The surface covered by this binder on its target, an MmcQ/YjbR family DNA-binding protein from Amycolatopsis, spans strands, loops and parts of helices. It mixes aliphatic and aromatic side chains with several arginines and lysines. The binder is a helical miniprotein of 90 residues.

Target sequence: MAVLDDVRALGTELERSYPVYVRGRLKFRVGQIVYVAFSADETVMEFAFPKEERAALVAGEPEKFRLPAQSDMRFNWVRAVLAALEPAEAREFVVDAWRMVVPQKVSRAYDLAHPGGPG

Starting binder sequence: SIYEYYEEYGFKSPDNALHFFAMFLQELIDDYKENGGKFDFEDYPDDPFDEEELKEFIKQLKDDIEYGDISEDDKDEYIDIIEELESLLQ

All structures and changes in binding here come from a computer model, not from laboratory measurement. Each design is made from and compared with the template, the best binder so far.

What does glutamate in place of Tyr44, in a binder loop, do? The design is predicted to bind more weakly, and the template stays. The tyrosine rests against the target's Arg29 and Gln32, and glutamate may lack the broad surface for that role. The model cannot place this variant reliably, so its contacts are unknown.

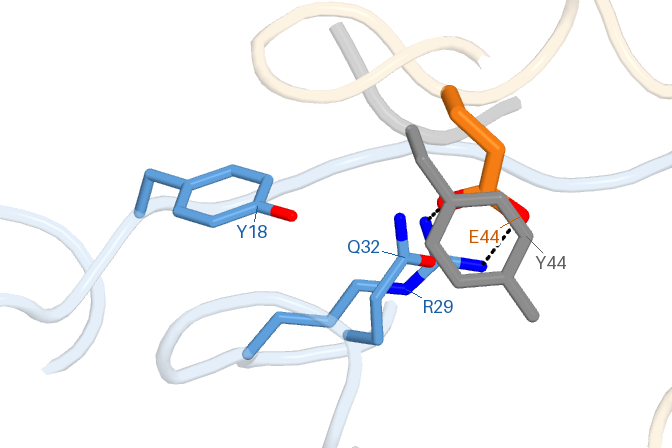
Glutamate (orange) in place of Tyr44 (gray), with the target's Tyr18, Arg29 and Gln32 (blue). The close-ups each come from a single predicted structure, whose polar contacts are dashed; the discussion ignores those that don't recur across predictions.

How does glutamine in place of Met23, in the binder's second helix, fare? It is predicted to be advantageous and enters the template. Both side chains lie against the target's Phe75 and Trp77, but glutamine also hydrogen-bonds to the backbone of target Val34. Its amide plausibly suits this spot, though the bond need not be the cause of the gain.

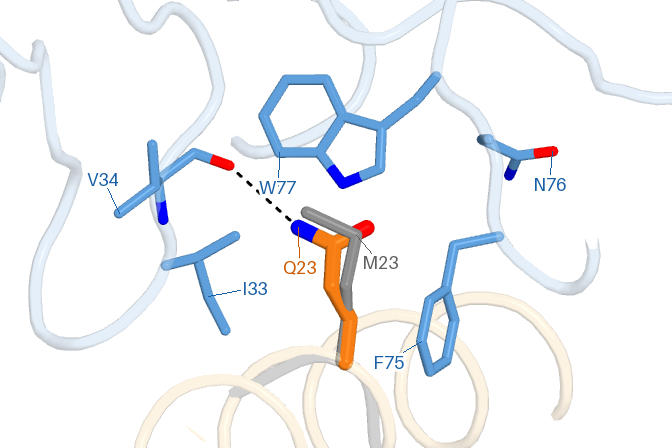
Glutamine in place of Met23, with target Val34, Phe75 and Trp77.

What follows from leucine in place of Phe49, in a binder loop? Binding becomes less likely, by the model, so Phe49 remains. The ring only grazes target Gln32, and leucine has no lasting contact. The cost may be indirect, since the binder's first helix loses contacts, including the salt bridge from its Glu8 to target Arg16.

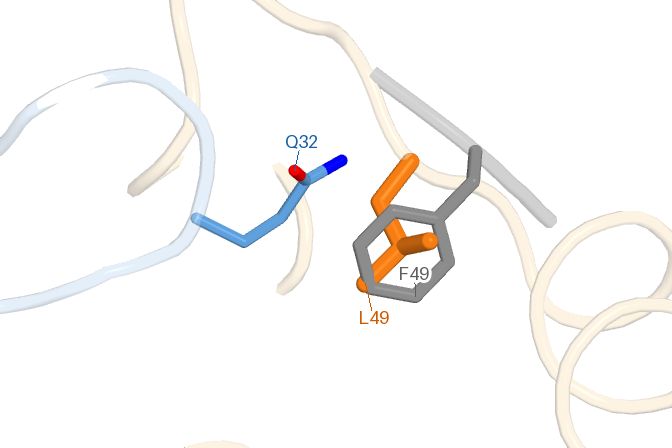
Leucine in place of Phe49, with target Gln32.

What about asparagine in place of His19, in the binder's second helix? This design is predicted to bind more tightly and becomes the template. Histidine touches target Phe75 and hydrogen-bonds to Asn76, whereas asparagine keeps the Phe75 contact and bonds to the backbone of target Arg74. A compact amide may fit this target loop better. Elsewhere, the binder's Tyr9 gains a bond to the backbone of target Gln32.

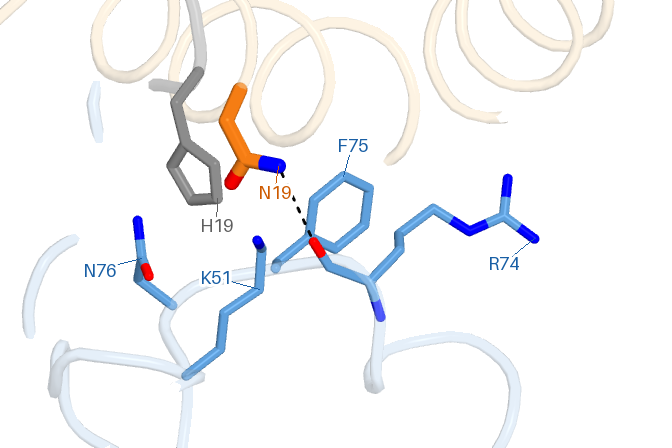
Asparagine in place of His19, with target Arg74, Phe75 and Asn76.

What if the binder takes isoleucine in place of Asn16 in its second helix, plus asparagine in place of Asp43 and glutamate in place of Pro45 in a loop? By the model it is more likely to bind, and all three edits are carried forward. Position 16 still only brushes target Asn76, position 43 keeps its backbone hydrogen bond to target Arg29, and position 45 loses its contact with target Tyr18. The gain may arise elsewhere, as binder Asn19 adds a bond to the backbone of target Asn76 and binder Asp74 pairs with target Lys51. No single edit can be credited.

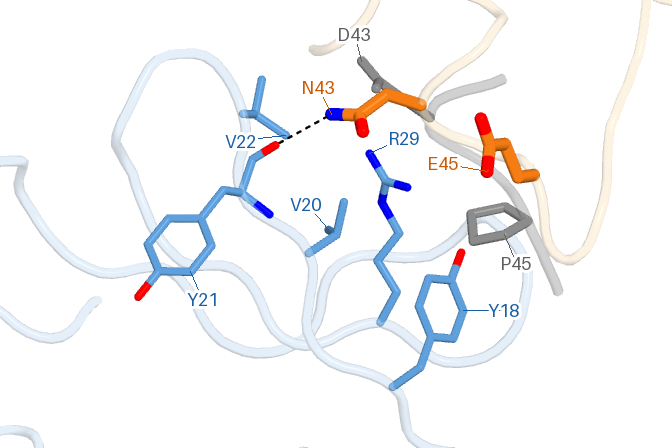
Asparagine in place of Asp43 and glutamate in place of Pro45, with target Tyr18 and Arg29.

How does the binder respond to methionine in place of Phe20, in its second helix? The edit is predicted to be damaging and is dropped. Phenylalanine sits among the target's nonpolar Ile33, Ala48, Met100 and Val101, while methionine no longer reaches Ala48. A flexible chain probably fills this space less well than a ring.

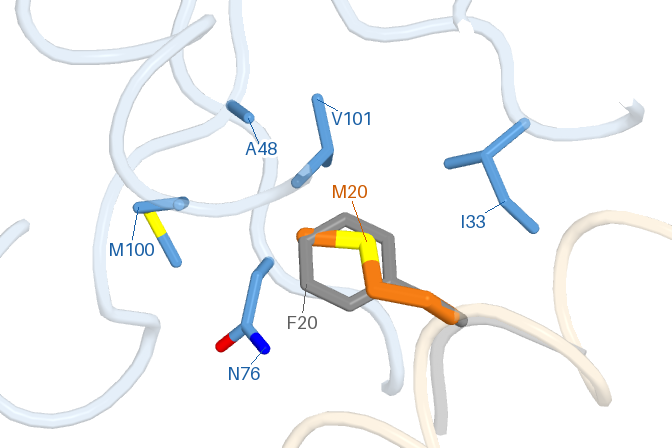
Methionine in place of Phe20, with target Ile33, Ala48, Met100 and Val101.

What does leucine in place of the binder's Gln23 do? It is predicted to be tolerated, with no clear gain, so the template keeps glutamine. Leucine gives up the hydrogen bond to target Val34 but nestles against Val34, Phe75 and Trp77. Nonpolar packing apparently can stand in for the bond.

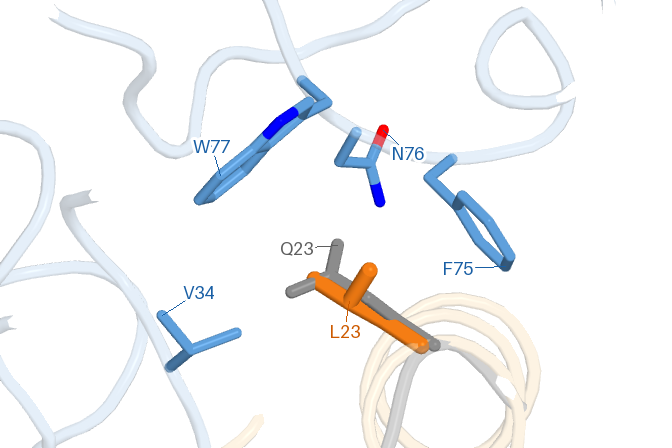
Leucine in place of Gln23, with target Val34, Phe75 and Trp77.

What comes of combining leucine in place of Phe11, lysine in place of Gln26 and leucine in place of Tyr44, in the binder's first helix, second helix and loop respectively? Predicted binding weakens, and none is kept. Lys26 forms a salt bridge with target Asp72, but position 11 loses touch with target Val101, and position 44 with target Arg29 and Gln32. The lost aromatic packing may outweigh the new charge pair, although the effects cannot be separated.

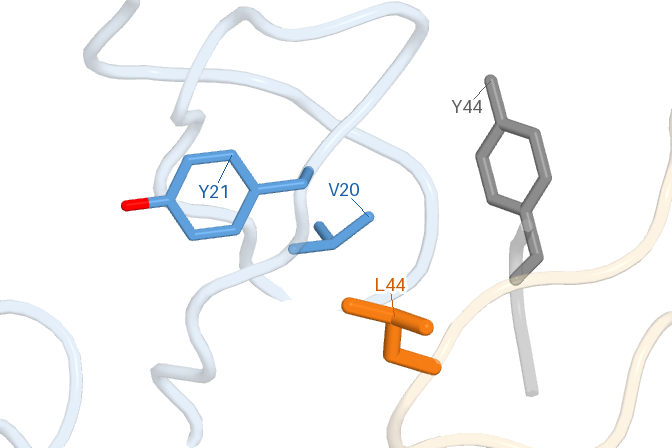
Leucine in place of Tyr44, with the old binder laid onto the new pose beside target Val20 and Tyr21.

How does the binder fare with arginine in place of Tyr9 in its first helix, glutamate in place of Gln23, and leucine in place of Asp47 in a loop? It is far less likely to bind, by the model, and the template stands. In the template, Tyr9 lies against target Val30, Gly31, Ile33 and Val101, Gln23 bonds to target Val34, and Asp47 bonds to target Gln32. Placing charges against largely nonpolar surfaces may be costly, but the variant has no reliable pose to confirm this.

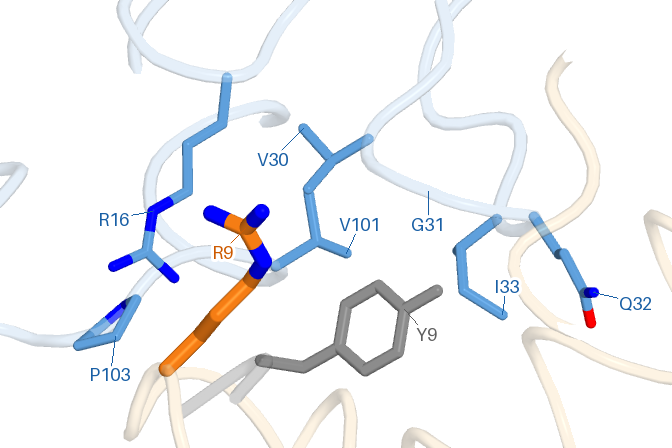
Arginine in place of Tyr9, with the variant laid onto the template's pose beside target Val30, Ile33 and Val101.

And valine in place of the binder's Ile16? Predicted binding is about the same, and isoleucine stays. Either residue only skims target Asn76, so removing a carbon presumably disturbs little.

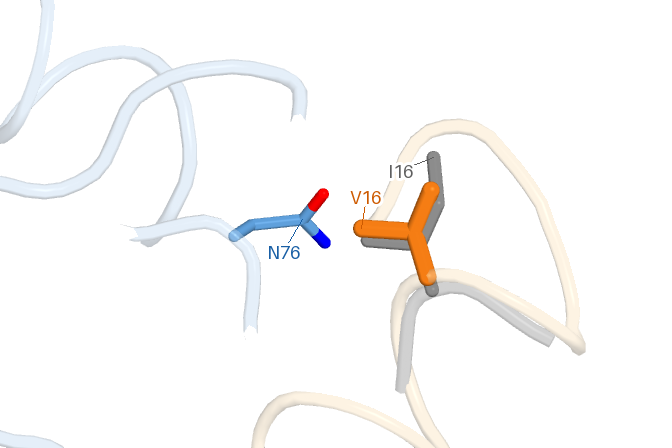
Valine in place of Ile16, with target Asn76.

What happens with alanine in place of Asp74, in the binder's fourth helix? The model finds binding about equally likely, and the template is unchanged. Alanine loses the salt bridge to target Lys51 and makes no steady contact of its own, which suggests that the charge pair contributes little.

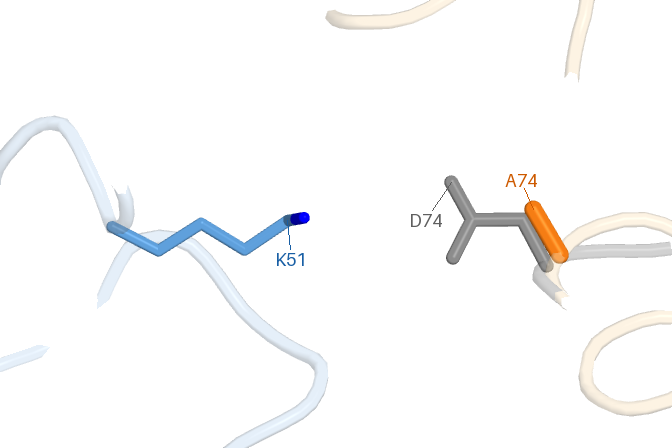
Alanine in place of Asp74, with target Lys51.

What is the effect of tyrosine in place of the binder's Asn19? The design is predicted to bind much more weakly and is set aside. Tyrosine still touches target Phe75 and bonds to Asn76, but it loses the bond to the Arg74 backbone, and contacts along the binder's first helix rearrange. Its contacts resemble those of the earlier histidine, suggesting that a ring is too bulky to settle well here.

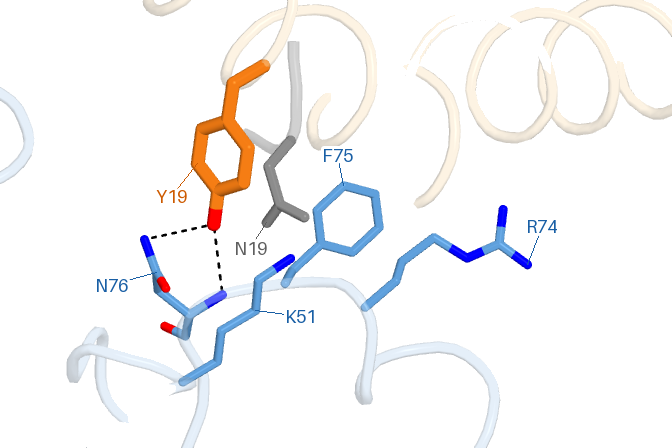
Tyrosine in place of Asn19, with target Arg74, Phe75 and Asn76.

How about histidine in place of the binder's Asp74? This edit is predicted to be tolerated but brings no clear gain, so aspartate remains. Histidine trades the salt bridge with target Lys51 for contact with target Arg74. As with alanine, the negative charge appears dispensable.

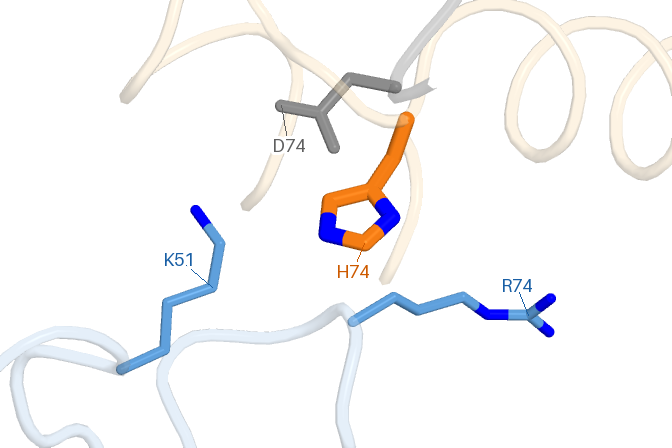
Histidine in place of Asp74, with target Lys51 and Arg74.

What if the binder carries arginine in place of Tyr9, lysine in place of Phe20 and aspartate in place of Gln23? The combination is predicted to be severely damaging and is discarded. It removes the rings that cover target Ile33 and Val101, along with the amide that bonds to target Val34. Burying charges there is a likely penalty, but the model finds no dependable pose and no one edit can be blamed.

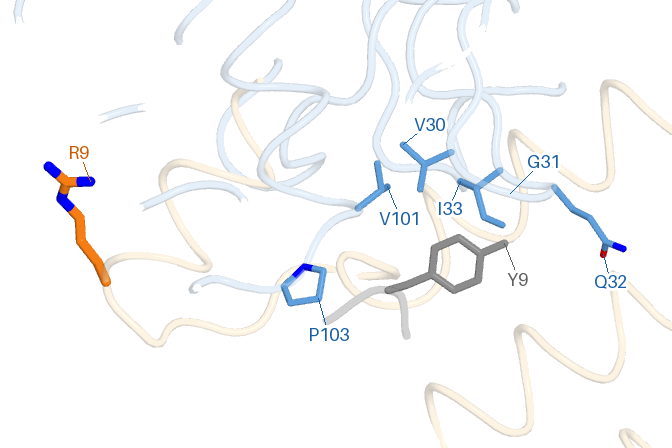
Arginine in place of Tyr9, with this variant laid onto the template's pose beside target Val30, Ile33 and Val101.

How does valine in place of the binder's Gln23 compare? It is predicted to bind more weakly, so glutamine stays. Valine touches target Phe75 and Trp77, but neither bonds to Val34 as glutamine does nor rests against it as leucine does. Its short, branched side chain may lack the reach, and is also less suited to a helix.

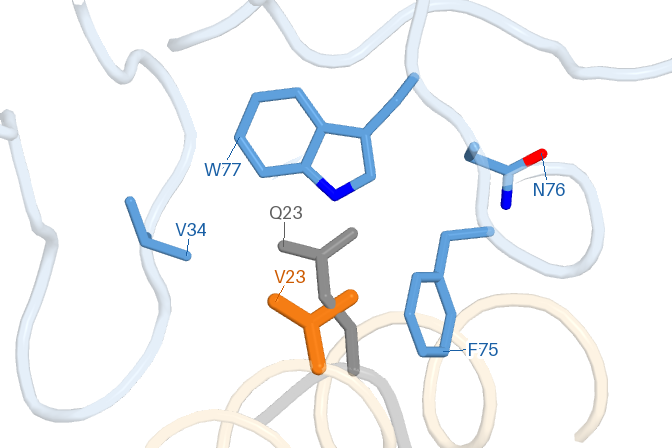
Valine in place of Gln23, with target Val34, Phe75 and Trp77.

What does glutamate in place of the binder's Asn19 bring? The design is less likely to bind, by the model, and is not kept. Glutamate forms a salt bridge with target Lys51 and a hydrogen bond to Asn76, but sits near the like charge of target Glu52. That repulsion, with the loss of asparagine's bonds to the target backbone, probably outweighs the new pairing.

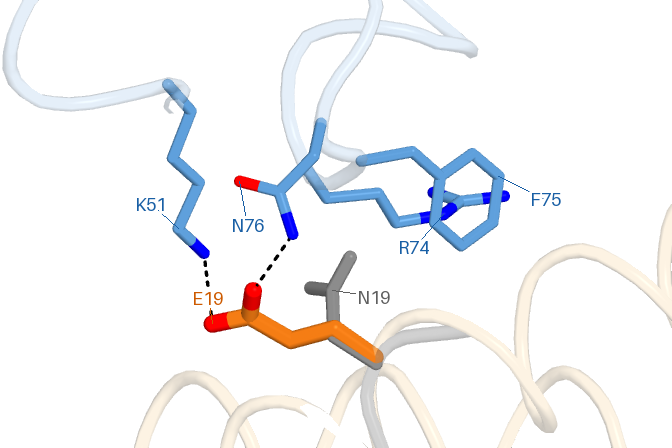
Glutamate in place of Asn19, with target Lys51, Arg74 and Asn76.

What results from isoleucine in place of the binder's Phe20? Predicted binding falls sharply, and the template retains phenylalanine. Isoleucine reaches only target Ile33, losing Ala48, Met100 and Val101. Taken with methionine, this suggests that being nonpolar is not enough, and the side chain must also span the patch.

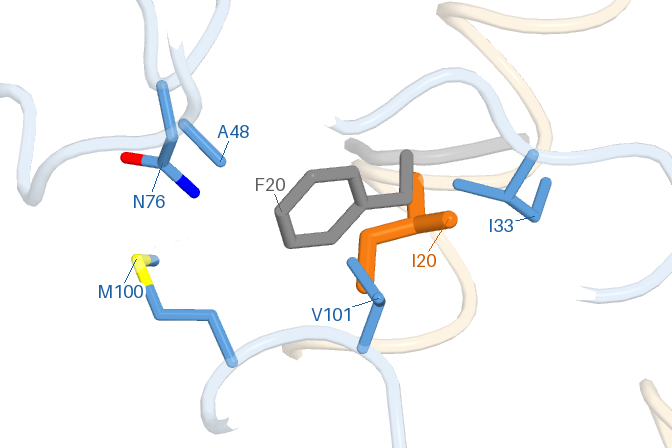
Isoleucine in place of Phe20, with target Ile33, Ala48, Met100 and Val101.

What happens with leucine in place of the binder's Tyr9? The edit is predicted to be advantageous and joins the template. Leucine touches only target Val101, giving up tyrosine's contacts with Val30, Gly31 and Ile33 and its hydrogen bonds. Meanwhile binder Tyr5 gains packing and a backbone bond at target Val30, and binder Ile2 meets target Gln32, although binder Gln23 loses its bond to Val34. The smaller residue may let the first helix seat itself better.

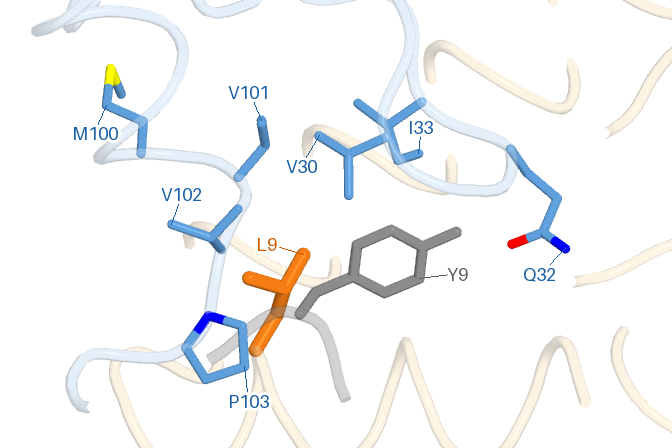
Leucine in place of Tyr9, with target Val30, Gln32, Ile33 and Val101.

What does phenylalanine in place of Tyr5, in the binder's first helix, change? The design is predicted to bind about as tightly, and tyrosine stays. The ring still lies against target Val30, Gly31 and Ile33, but the hydrogen bonds to the backbones of Val30 and Val101 are gone. The hydroxyl therefore seems to add little.

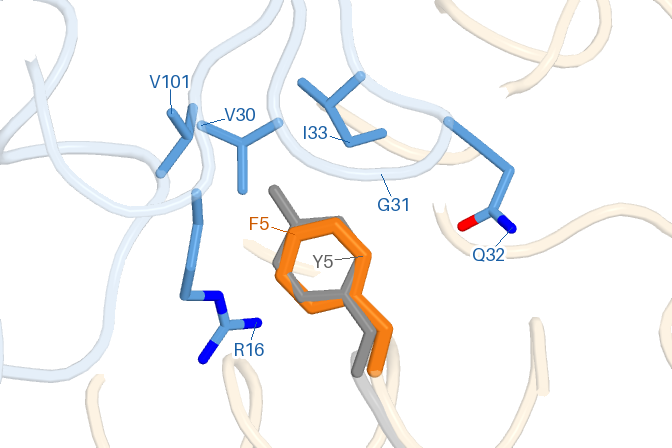
Phenylalanine in place of Tyr5, with target Val30, Gly31, Ile33 and Val101.

The best design overall carries Leu9, Ile16, Asn19, Gln23, Asn43 and Glu45. It is predicted to bind far more tightly than the starting binder, and its interface is modelled with confidence.

Final binder sequence: SIYEYYEELGFKSPDIALNFFAQFLQELIDDYKENGGKFDFENYEDDPFDEEELKEFIKQLKDDIEYGDISEDDKDEYIDIIEELESLLQ

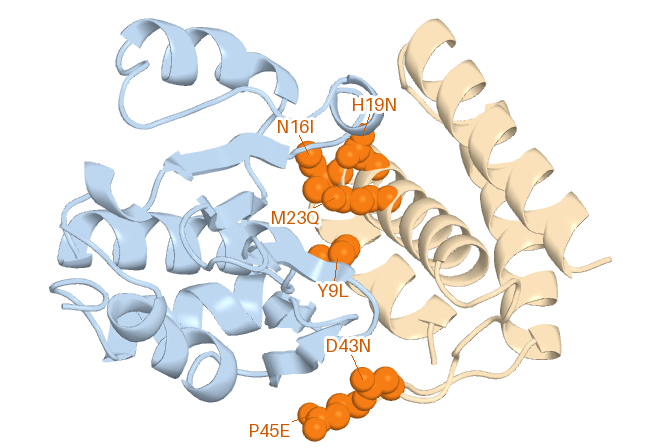
The whole final complex, with the target in pale blue, the binder in pale orange and the side chains that differ from the start as orange spheres.

The predictions favor a binder anchored by its second helix. Position 20 does best with phenylalanine spanning the target's Ile33, Ala48, Met100 and Val101. Position 19 favors a small, neutral amide that bonds to the target backbone at Arg74 and Asn76. Position 23, beside target Val34 and Phe75, accepts glutamine or leucine, while methionine and valine fare less well than glutamine.

In the binder's first helix, the model prefers leucine to tyrosine at position 9 and accepts either tyrosine or phenylalanine at position 5. It also favors keeping the loop aromatics Tyr44 and Phe49, whereas positions 16 and 74 tolerate the single edits tried.

The predictions argue against a ring or a negative charge at binder position 19, a side chain that leaves the patch under position 20 partly uncovered, and sets of charged residues facing the target's nonpolar surface. An added salt bridge is no assurance of tighter predicted binding; on this target, the fit of the central side chains appears to count for more.